# Nanobody against a GIY-YIG nuclease family protein: what each change does

A tryptophan on a helix of the target is the landmark of this site: a broad, greasy, aromatic surface with charged residues close by. The target is a bacterial GIY-YIG nuclease family protein, possibly one domain of it, and the binder is a nanobody (VHH). Structures and outcomes alike are computed, not measured: each verdict on binding reflects how well a structure prediction model rates that variant's interface.

Target sequence: MTTLEKRFEQDMISIYTTAKKECGYNANRFLQMIGAKGGLATAKQLIGKPGGTDGFTTLWEHGRLDLSVEAYVLKPEYAELFTEDEKKMCRDRLLQFGYEIN

Starting binder sequence: QVQLQESGGGLVQAGGSLRLSCAASGSIFDLYISGWYRQAPGKQRELLASIFREDRTYYADSVKDRFTISRDNAKNTVYLQINSLKPEDTAVYYCNSASRLGGGRQKPYWGQGTQVTVSS

This is the structural model for those sequences.
Amino acid sequence: MTTLEKRFEQDMISIYTTAKKECGYNANRFLQMIGAKGGLATAKQLIGKPGGTDGFTTLWEHGRLDLSVEAYVLKPEYAELFTEDEKKMCRDRLLQFGYEIN
Amino acid sequence: QVQLQESGGGLVQAGGSLRLSCAASGSIFDLYISGWYRQAPGKQRELLASIFREDRTYYADSVKDRFTISRDNAKNTVYLQINSLKPEDTAVYYCNSASRLGGGRQKPYWGQGTQVTVSS
Repeated sequence: MTTLEKRFEQDMISIYTTAKKECGYNANRFLQMIGAKGGLATAKQLIGKPGGTDGFTTLWEHGRLDLSVEAYVLKPEYAELFTEDEKKMCRDRLLQFGYEIN
Repeated sequence: QVQLQESGGGLVQAGGSLRLSCAASGSIFDLYISGWYRQAPGKQRELLASIFREDRTYYADSVKDRFTISRDNAKNTVYLQINSLKPEDTAVYYCNSASRLGGGRQKPYWGQGTQVTVSS
């Protein structure tokens, strides 16, 4: 696992912890998948699901789309980890809610 | 500081139509998006349509030919016209609006919901 992939995985664990602490959202399946296959593979699987991650709507209800997997996929530092199609799926989902991608 | 009140739900026969209203009051000037959602029992809340402050709209594919979102700025009211109703449209319908807080965060506001029940 590369240094960049390890950093991305640390971010995936961090958004789990922050969502639990600040929103009361306990994404246990998300954490289990990270443990089984790592953060990068987990993110690729979840963003590819129709309708996105199960937690996306919950994060929207708390005003915390900044904690979404989709938002992290689009961070410039992680651009080489994802295909253009994967990034497009994340952009399109976030834009439906008017999320500013800066 | 923003209150949203839905109205216009009820019992309707399949093929019928309803017009849902969402009246907004309070500190409404910073709202950048308003939308309509629905939630059937045991399901996640589903986005149906959105209208942005600049009048851009979005529709979910499942409803885009039957539902129309609009806004009356004089009344601070967002509408959802729902036509050709089917039993699977039975749900609680919610309006939502949001302002931006910066840093990728939003302040969402939700109405209490209005029941739409479609009988065959």

Both chains are numbered sequentially as shown, so the binder's numbers are not those of an antibody scheme.

The tryptophan is the target's W60. In the starting design the binder's Y37, A98 and Q106 all touch it. Beside it, the target's F97 and G98 meet the binder's Y32, I33, L47 and F52. The target also offers charge: E100 pairs with the binder's R100, and D66 with the binder's R105, which also sits near the target's R64.

Each trial changes the parent sequence, meaning the best design so far. A change is carried forward only if the variant is predicted to beat its parent.

## Trial 1: Y32Q

Let's talk about Y32Q in CDR1. It is predicted to hurt binding to the target badly, and the parent sequence stays as it is. Y32 uses its side chain to hydrogen-bond the backbone of the target's F97, and it rests against G98. The model finds no reliable placement for Q32. Glutamine is polar but has no aromatic ring, which is probably part of the loss.

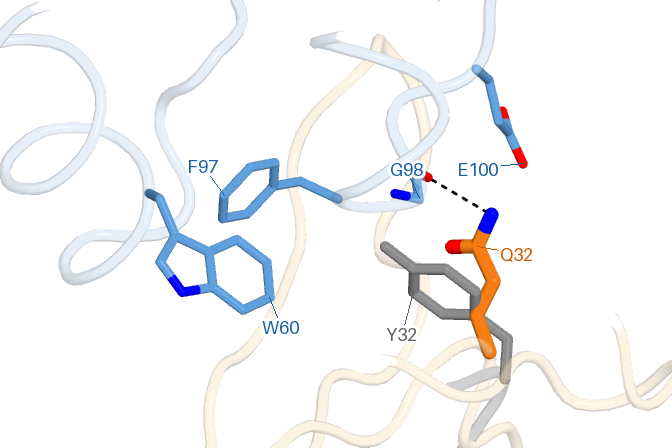
Close-up of Y32Q, with the old side chain in gray, the new one in orange and the target's W60, F97, G98 and E100 in blue. Throughout, dashed lines are the polar contacts of just the one model drawn; the text follows the consensus of the predictions, so the two can differ.

## Trial 2: S50P + R105Q

Logged: S50P + R105Q, predicted affinity flag far DOWN. The parent sequence is kept. S50, in CDR2, makes only faint contact with the target's Q96. R105, in CDR3, forms a salt bridge with D66 and lies along R64 despite the like charge. Neither new residue is placed with confidence. Glutamine is uncharged and cannot keep the salt bridge, a likely contributor, but the two changes came together and neither can be blamed alone.

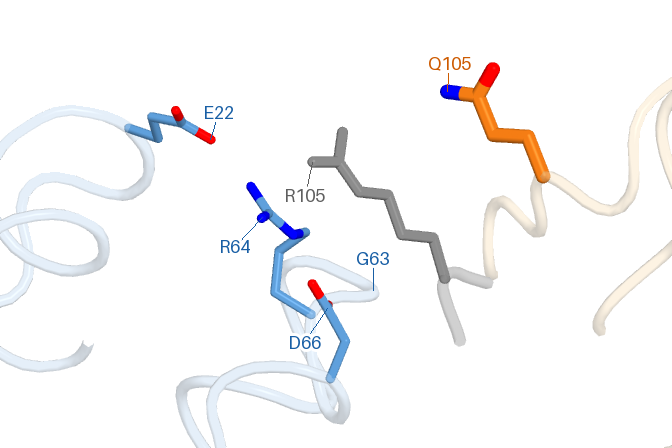
Close-up of R105Q, laid onto the earlier design's pose, with the target's E22, G63, R64 and D66.

## Trial 3: F52E + P108R

As a result of F52E + P108R, predicted affinity toward the target is largely lost, and neither change is kept. F52, in CDR2, packs against the target's G98, while P108, in CDR3, packs against G63. Neither E52 nor R108 gets a trustworthy position. Both changes put charge where an uncharged side chain sat, which may suit these contacts poorly, though the pair cannot be separated here.

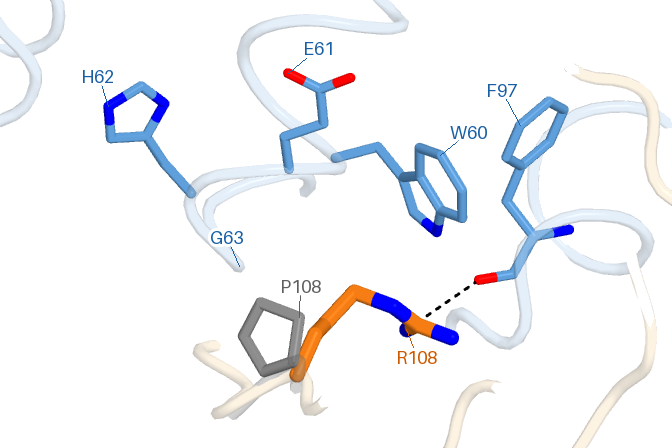
Close-up of P108R with the target's W60, E61, H62, G63 and F97.

## Trial 4: I33V

The binder is changed by I33V in CDR1. What follows for predicted binding is a plain impairment, so I33 remains. I33 packs against the target's F97, whereas V33 holds no lasting contact with the target. A backbone-to-backbone hydrogen bond between the binder's G104 and the target's D66 also disappears. Valine is just as greasy but smaller, so it may simply fall short of F97.

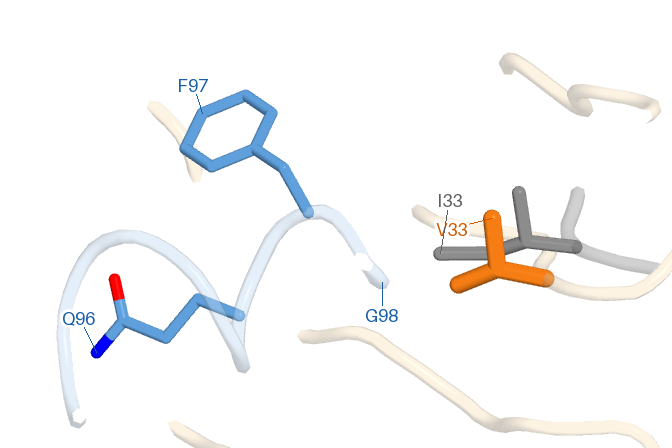
Close-up of I33V with the target's Q96, F97 and G98.

## Trial 5: P108T

Benchmarked against the parent sequence, the P108T variant is predicted to bind far less well, and P108 stays. The proline's packing on the target's G63 gives way to weak, glancing contacts with W60, E61 and G63. Elsewhere, Y32 loses its hydrogen bond to the backbone of F97, Y37 loses its hydrogen bond to W60, and A98 no longer packs on W60. Threonine is more polar than proline, which may make it a poorer partner here.

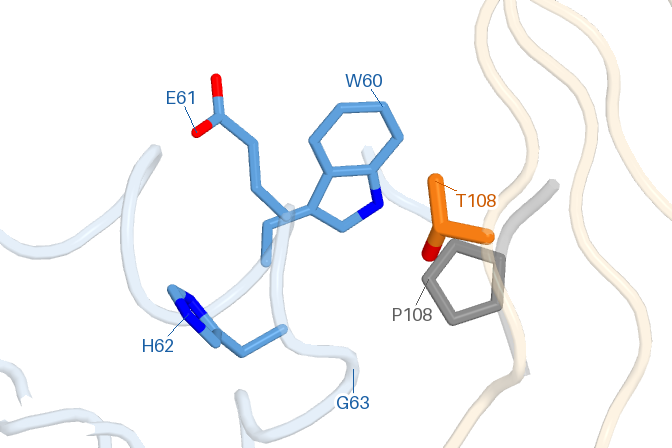
Close-up of P108T with the target's W60, E61, H62 and G63.

## Trial 6: F52I

Scored against the parent sequence, the F52I variant is judged far worse in predicted binding. The change is dropped. F52 packs against the target's G98, but I52 has no dependable modelled position. Isoleucine is greasy too, so greasiness alone does not seem to be enough; the missing aromatic ring is the likelier reason.

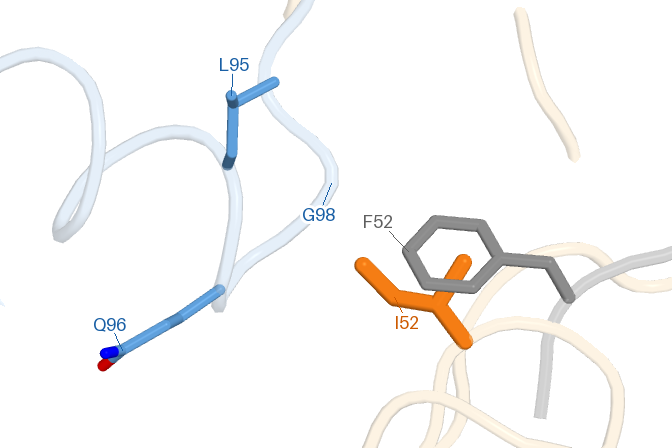
Close-up of F52I with the target's L95, Q96 and G98.

## Trial 7: R100K

Let's talk about R100K in CDR3. It is predicted to hurt binding to the target, plainly but not drastically, and R100 is kept. K100 still packs on the target's E100 and keeps the salt bridge with it. What goes is the side chain's hydrogen bond to the backbone of G98. Lysine matches arginine's charge but has less capacity for hydrogen bonding, which probably accounts for the drop.

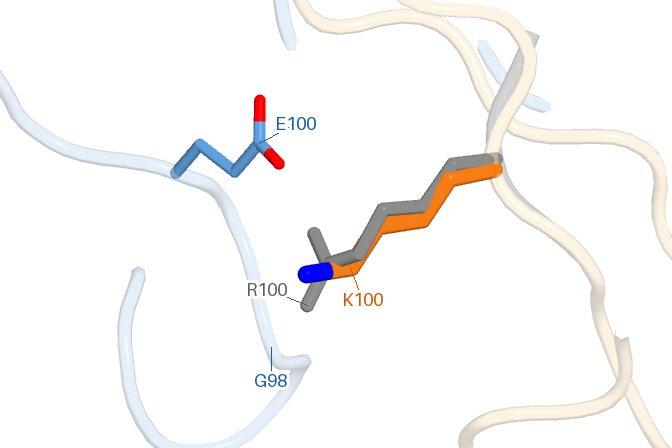
Close-up of R100K with the target's G98 and E100.

## Trial 8: P108M

Logged: P108M, predicted affinity flag UP. The gain is a plain one, and M108 is carried forward into the parent sequence. P108 packs only on the target's G63; M108 packs on both G63 and W60. Methionine is long, flexible and greasy, so it can plausibly cover more of the tryptophan's surface.

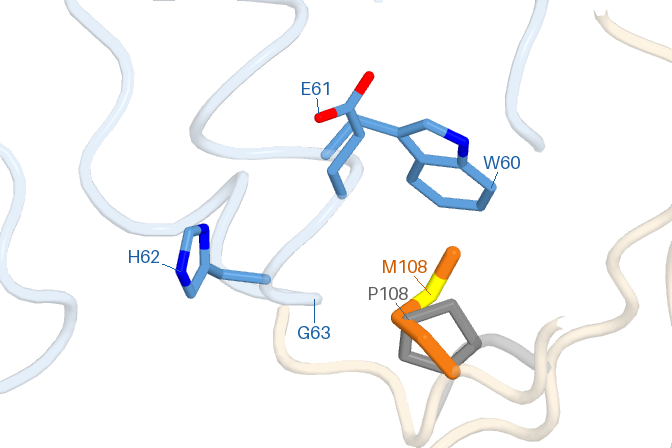
Close-up of P108M with the target's W60, E61, H62 and G63.

## Trial 9: Y58L

As a result of Y58L in CDR2, predicted affinity toward the target is largely lost, and Y58 stays. L58 still packs on the target's Q96, just as the tyrosine does. The recorded loss is elsewhere: the binder's A98 no longer packs on W60. Leucine lacks tyrosine's ring and hydroxyl, which may matter, but the contacts explain little of so large a drop.

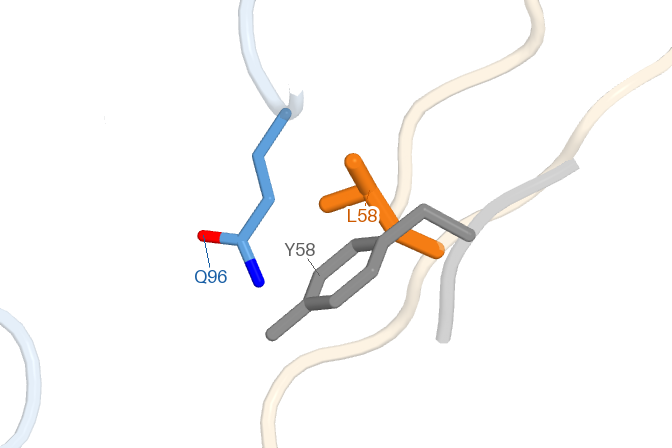
Close-up of Y58L with the target's Q96.

## Trial 10: Q106F

The binder is changed by Q106F in CDR3. What follows for predicted binding is a severe impairment, and Q106 is kept. Yet contacts increase. Q106 packs on the target's W60 and G63; F106 does so too and adds L65 and G98. The backbone-to-backbone hydrogen bond with G63 survives, G104 gains one with L65, and R105 packs on D66. Phenylalanine is much bulkier, so there may be a cost in fitting it that the contacts do not show.

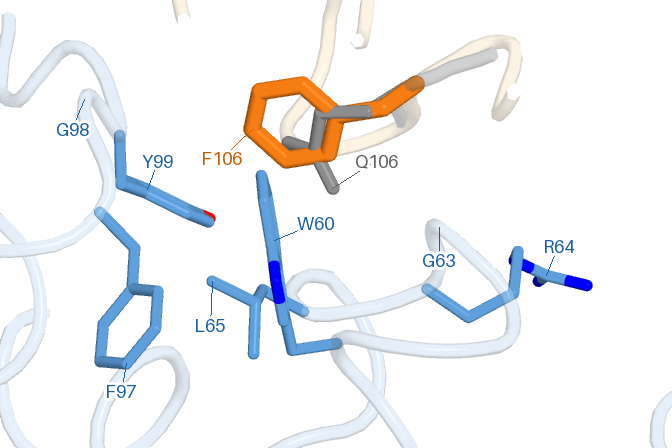
Close-up of Q106F with the target's W60, G63, R64, L65, F97, G98 and Y99.

## Trial 11: F52Y + Q106F

Benchmarked against the parent sequence, the F52Y + Q106F variant is predicted to bind far less well, and both changes are dropped. The whole pose shifts. Y52 keeps G98 but loses F97, and F106 keeps W60 but no longer packs on G63. Y32 and R100 lose their hydrogen bonds to the backbones of F97 and G98, and A98 comes off W60. Q106F alone already fares far worse on this parent, so the effect of F52Y, which adds a polar hydroxyl, remains unknown.

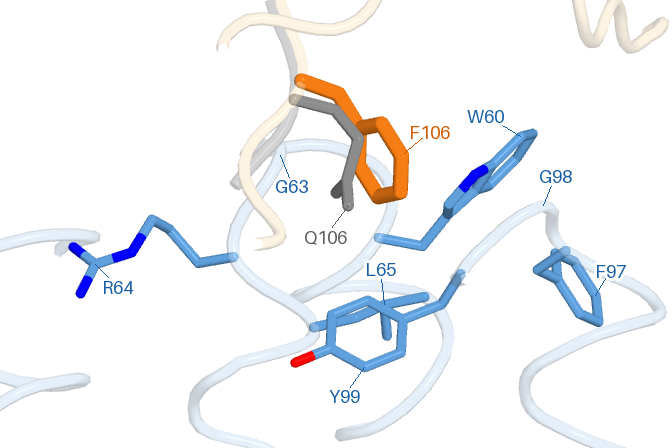
Close-up of Q106F in the double variant, with the target's W60, G63, R64, L65, F97, G98 and Y99.

## Trial 12: S50N

Scored against the parent sequence, the S50N variant is judged about equivalent in predicted binding, so S50 stays. The serine barely reaches the target's Q96, while N50 forms a side-chain hydrogen bond to the backbone of Q96. Asparagine is larger and still polar, which fits the new contact, but the extra bond brings no expected benefit. Perhaps its gain is offset by costs the contacts do not show.

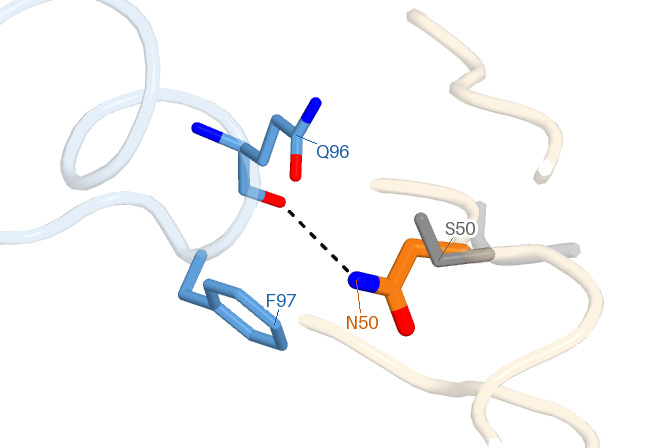
Close-up of S50N with the target's Q96 and F97.

## Trial 13: G104Y

Let's talk about G104Y in CDR3. It is predicted to hurt binding to the target badly, and G104 is kept. Y104 gathers many contacts, packing on the target's L65, D66, A71, L94, Y99 and I101, and its backbone bonds to L65 as well as D66. R105 and Q106 also gain hydrogen bonds to Y99. In exchange, R100 loses both its packing and its salt bridge with E100. A large side chain in place of none probably disturbs the loop enough to cost that charge pair.

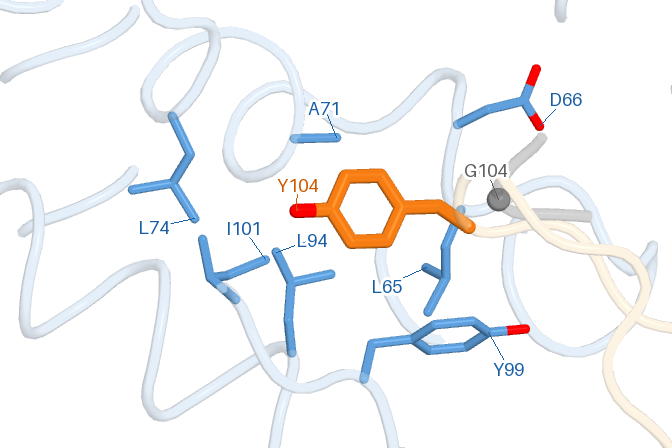
Close-up of G104Y with the target's L65, D66, A71, L74, L94, Y99 and I101.

## Trial 14: G103I

Logged: G103I, predicted affinity flag far DOWN. G103 stays. The glycine, in CDR3, only brushes the target's D66, while I103 packs on Y99. G104 gains a backbone-to-backbone hydrogen bond with L65, and R105 packs on D66. No contact is recorded as lost elsewhere, so the contacts do not explain the result; the added bulk may strain the loop.

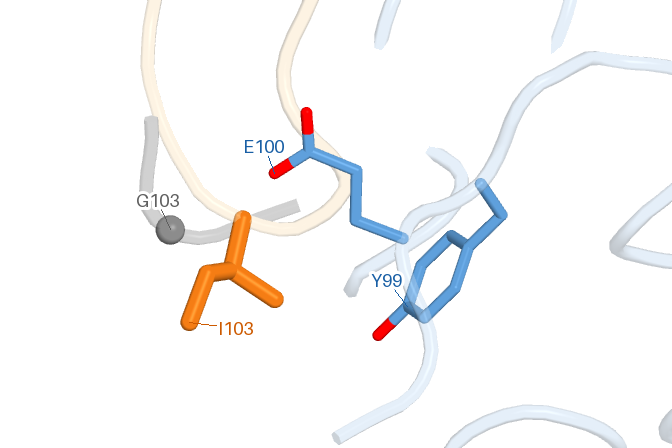
Close-up of G103I with the target's Y99 and E100.

## Trial 15: I33L

As a result of I33L, predicted affinity toward the target is largely lost, and I33 remains. In the current parent, I33 packs on both W60 and F97 of the target; L33 keeps only F97. Leucine has the same size and greasiness as isoleucine but branches differently, so shape seems to matter here as well as size.

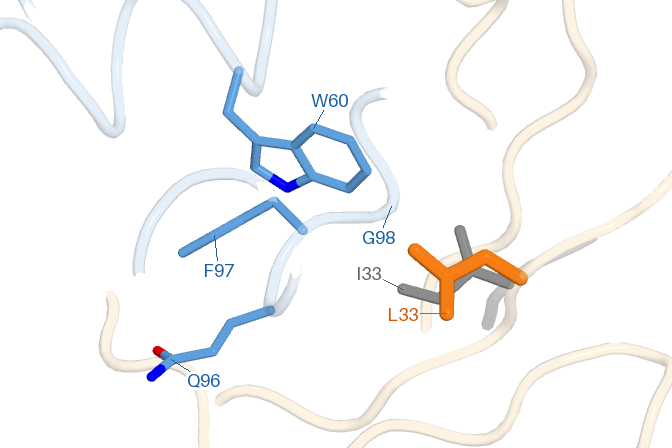
Close-up of I33L with the target's W60, Q96, F97 and G98.

## Trial 16: R100L

The binder is changed by R100L. What follows for predicted binding is a severe impairment, and R100 stays. L100 grazes the target's G98 and E100, with neither the salt bridge nor the hydrogen bond. Nearby contacts rearrange: Y32 bonds to the backbone of G98 instead of F97, Y37 packs on W60 and F97, and F52 loses F97 and G98. Leucine has no charge to offer E100, the likeliest reason for the drop.

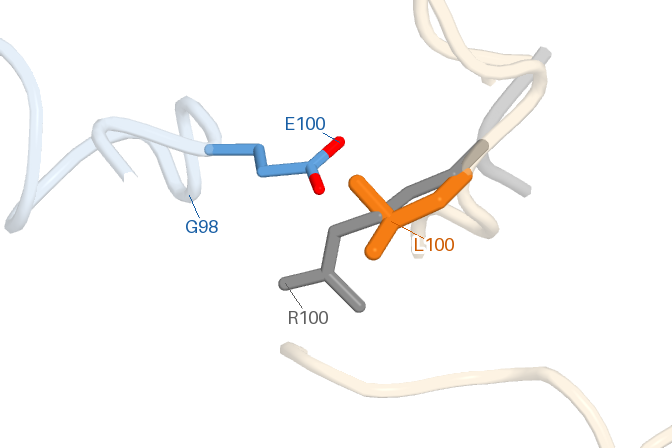
Close-up of R100L with the target's G98 and E100.

## Trial 17: G104P

Benchmarked against the parent sequence, the G104P variant is predicted to bind far less well, and G104 is kept. The glycine shares a backbone-to-backbone hydrogen bond with the target's D66. The model cannot place P104 with any certainty. Proline is rigid where glycine is flexible, so the loop may be unable to take the shape it needs.

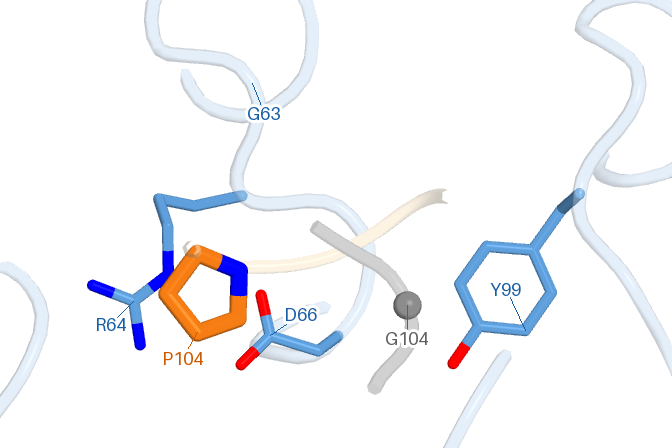
Close-up of G104P, laid onto the earlier design's pose, with the target's G63, R64, D66 and Y99.

## Trial 18: T57A + Q106F

Scored against the parent sequence, the T57A + Q106F variant is judged plainly better in predicted binding, and both changes are carried forward. The binder's residue 57, in CDR2, has no steady target contact before or after. F106 packs on the target's W60, G63, L65 and Y99 and keeps its backbone bond with G63. G104 gains a backbone bond with L65, and R105 packs on D66. Q106F alone fares far worse on this same parent, so the outcome depends on the combination. The contacts do not show how T57A helps.

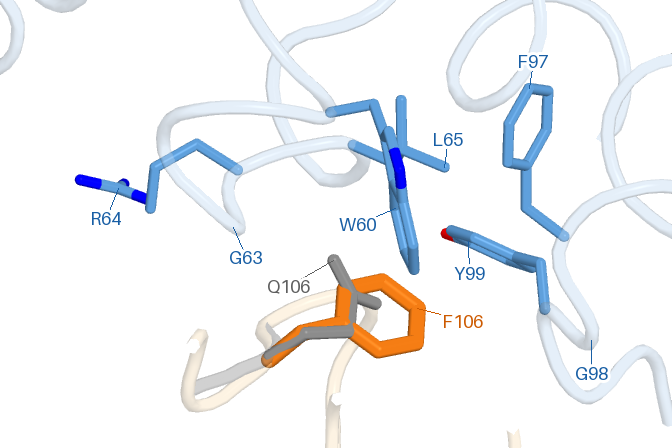
Close-up of Q106F in the double variant, with the target's W60, G63, R64, L65, F97, G98 and Y99.

## Trial 19: F106A

Let's talk about F106A. It is predicted to help binding to the target, plainly so, and A106 joins the parent sequence. The alanine gives up all the phenylalanine's packing on W60, G63, L65 and Y99, and G104 loses its backbone bond with L65. The backbone-to-backbone hydrogen bond between residue 106 and G63 remains. Alanine is small, so relief from crowding may outweigh the lost contacts.

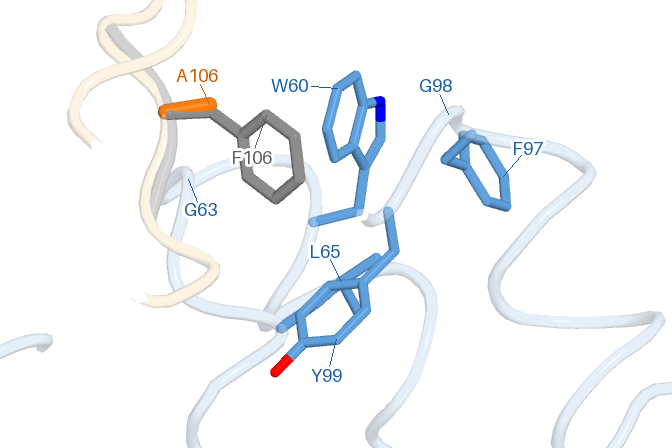
Close-up of F106A with the target's W60, G63, L65, F97, G98 and Y99.

## The best design

The overall best is the variant from trial 19. It carries T57A, Q106A and P108M, and is predicted to bind far better than the starting design.

Final binder sequence: QVQLQESGGGLVQAGGSLRLSCAASGSIFDLYISGWYRQAPGKQRELLASIFREDRAYYADSVKDRFTISRDNAKNTVYLQINSLKPEDTAVYYCNSASRLGGGRAKMYWGQGTQVTVSS

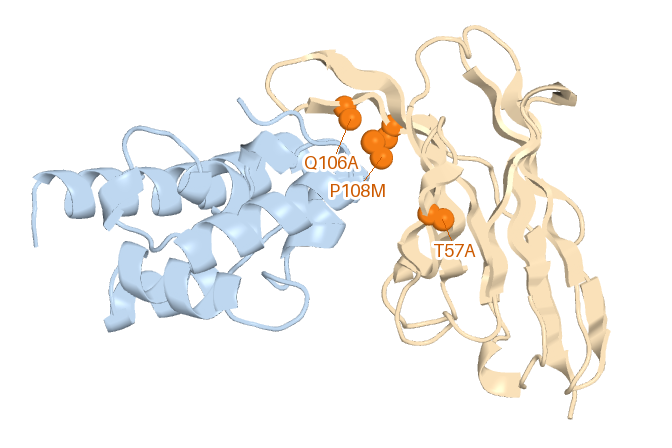
The whole final complex, with the target in pale blue, the binder in pale orange and the side chains that differ from the start as orange spheres.

## What this target wants from a binder

The predictions favor greasy and aromatic side chains around the target's W60 and F97. Position 33 favors isoleucine: valine and leucine both do worse. Position 108 favors methionine, which in the final model spans W60, E61, H62 and G63; threonine does far worse there. Position 52 favors phenylalanine over isoleucine, while tyrosine and glutamate were tried only alongside other changes. Tyrosine is favored at 32 over glutamine and at 58 over leucine.

At position 100, the predictions favor arginine, which both pairs with E100 and hydrogen-bonds the backbone of G98. Lysine keeps the charge pair and loses less than leucine, which keeps neither. Arginine at 105 looks useful near D66, but its only replacement came with a second change, so that lesson is tentative.

Glycine is favored at 103 and 104; the bulky or rigid replacements tried there all do far worse. At 106, alanine is favored over phenylalanine once T57A is present, and the backbone bond to G63 persists with every side chain tried. The share owed to T57A itself is unresolved. Position 50 accepts serine or asparagine about equally.

Above all, the predictions warn against counting contacts. Large side chains at 103, 104 and 106 can touch more of the target and still be expected to bind less well.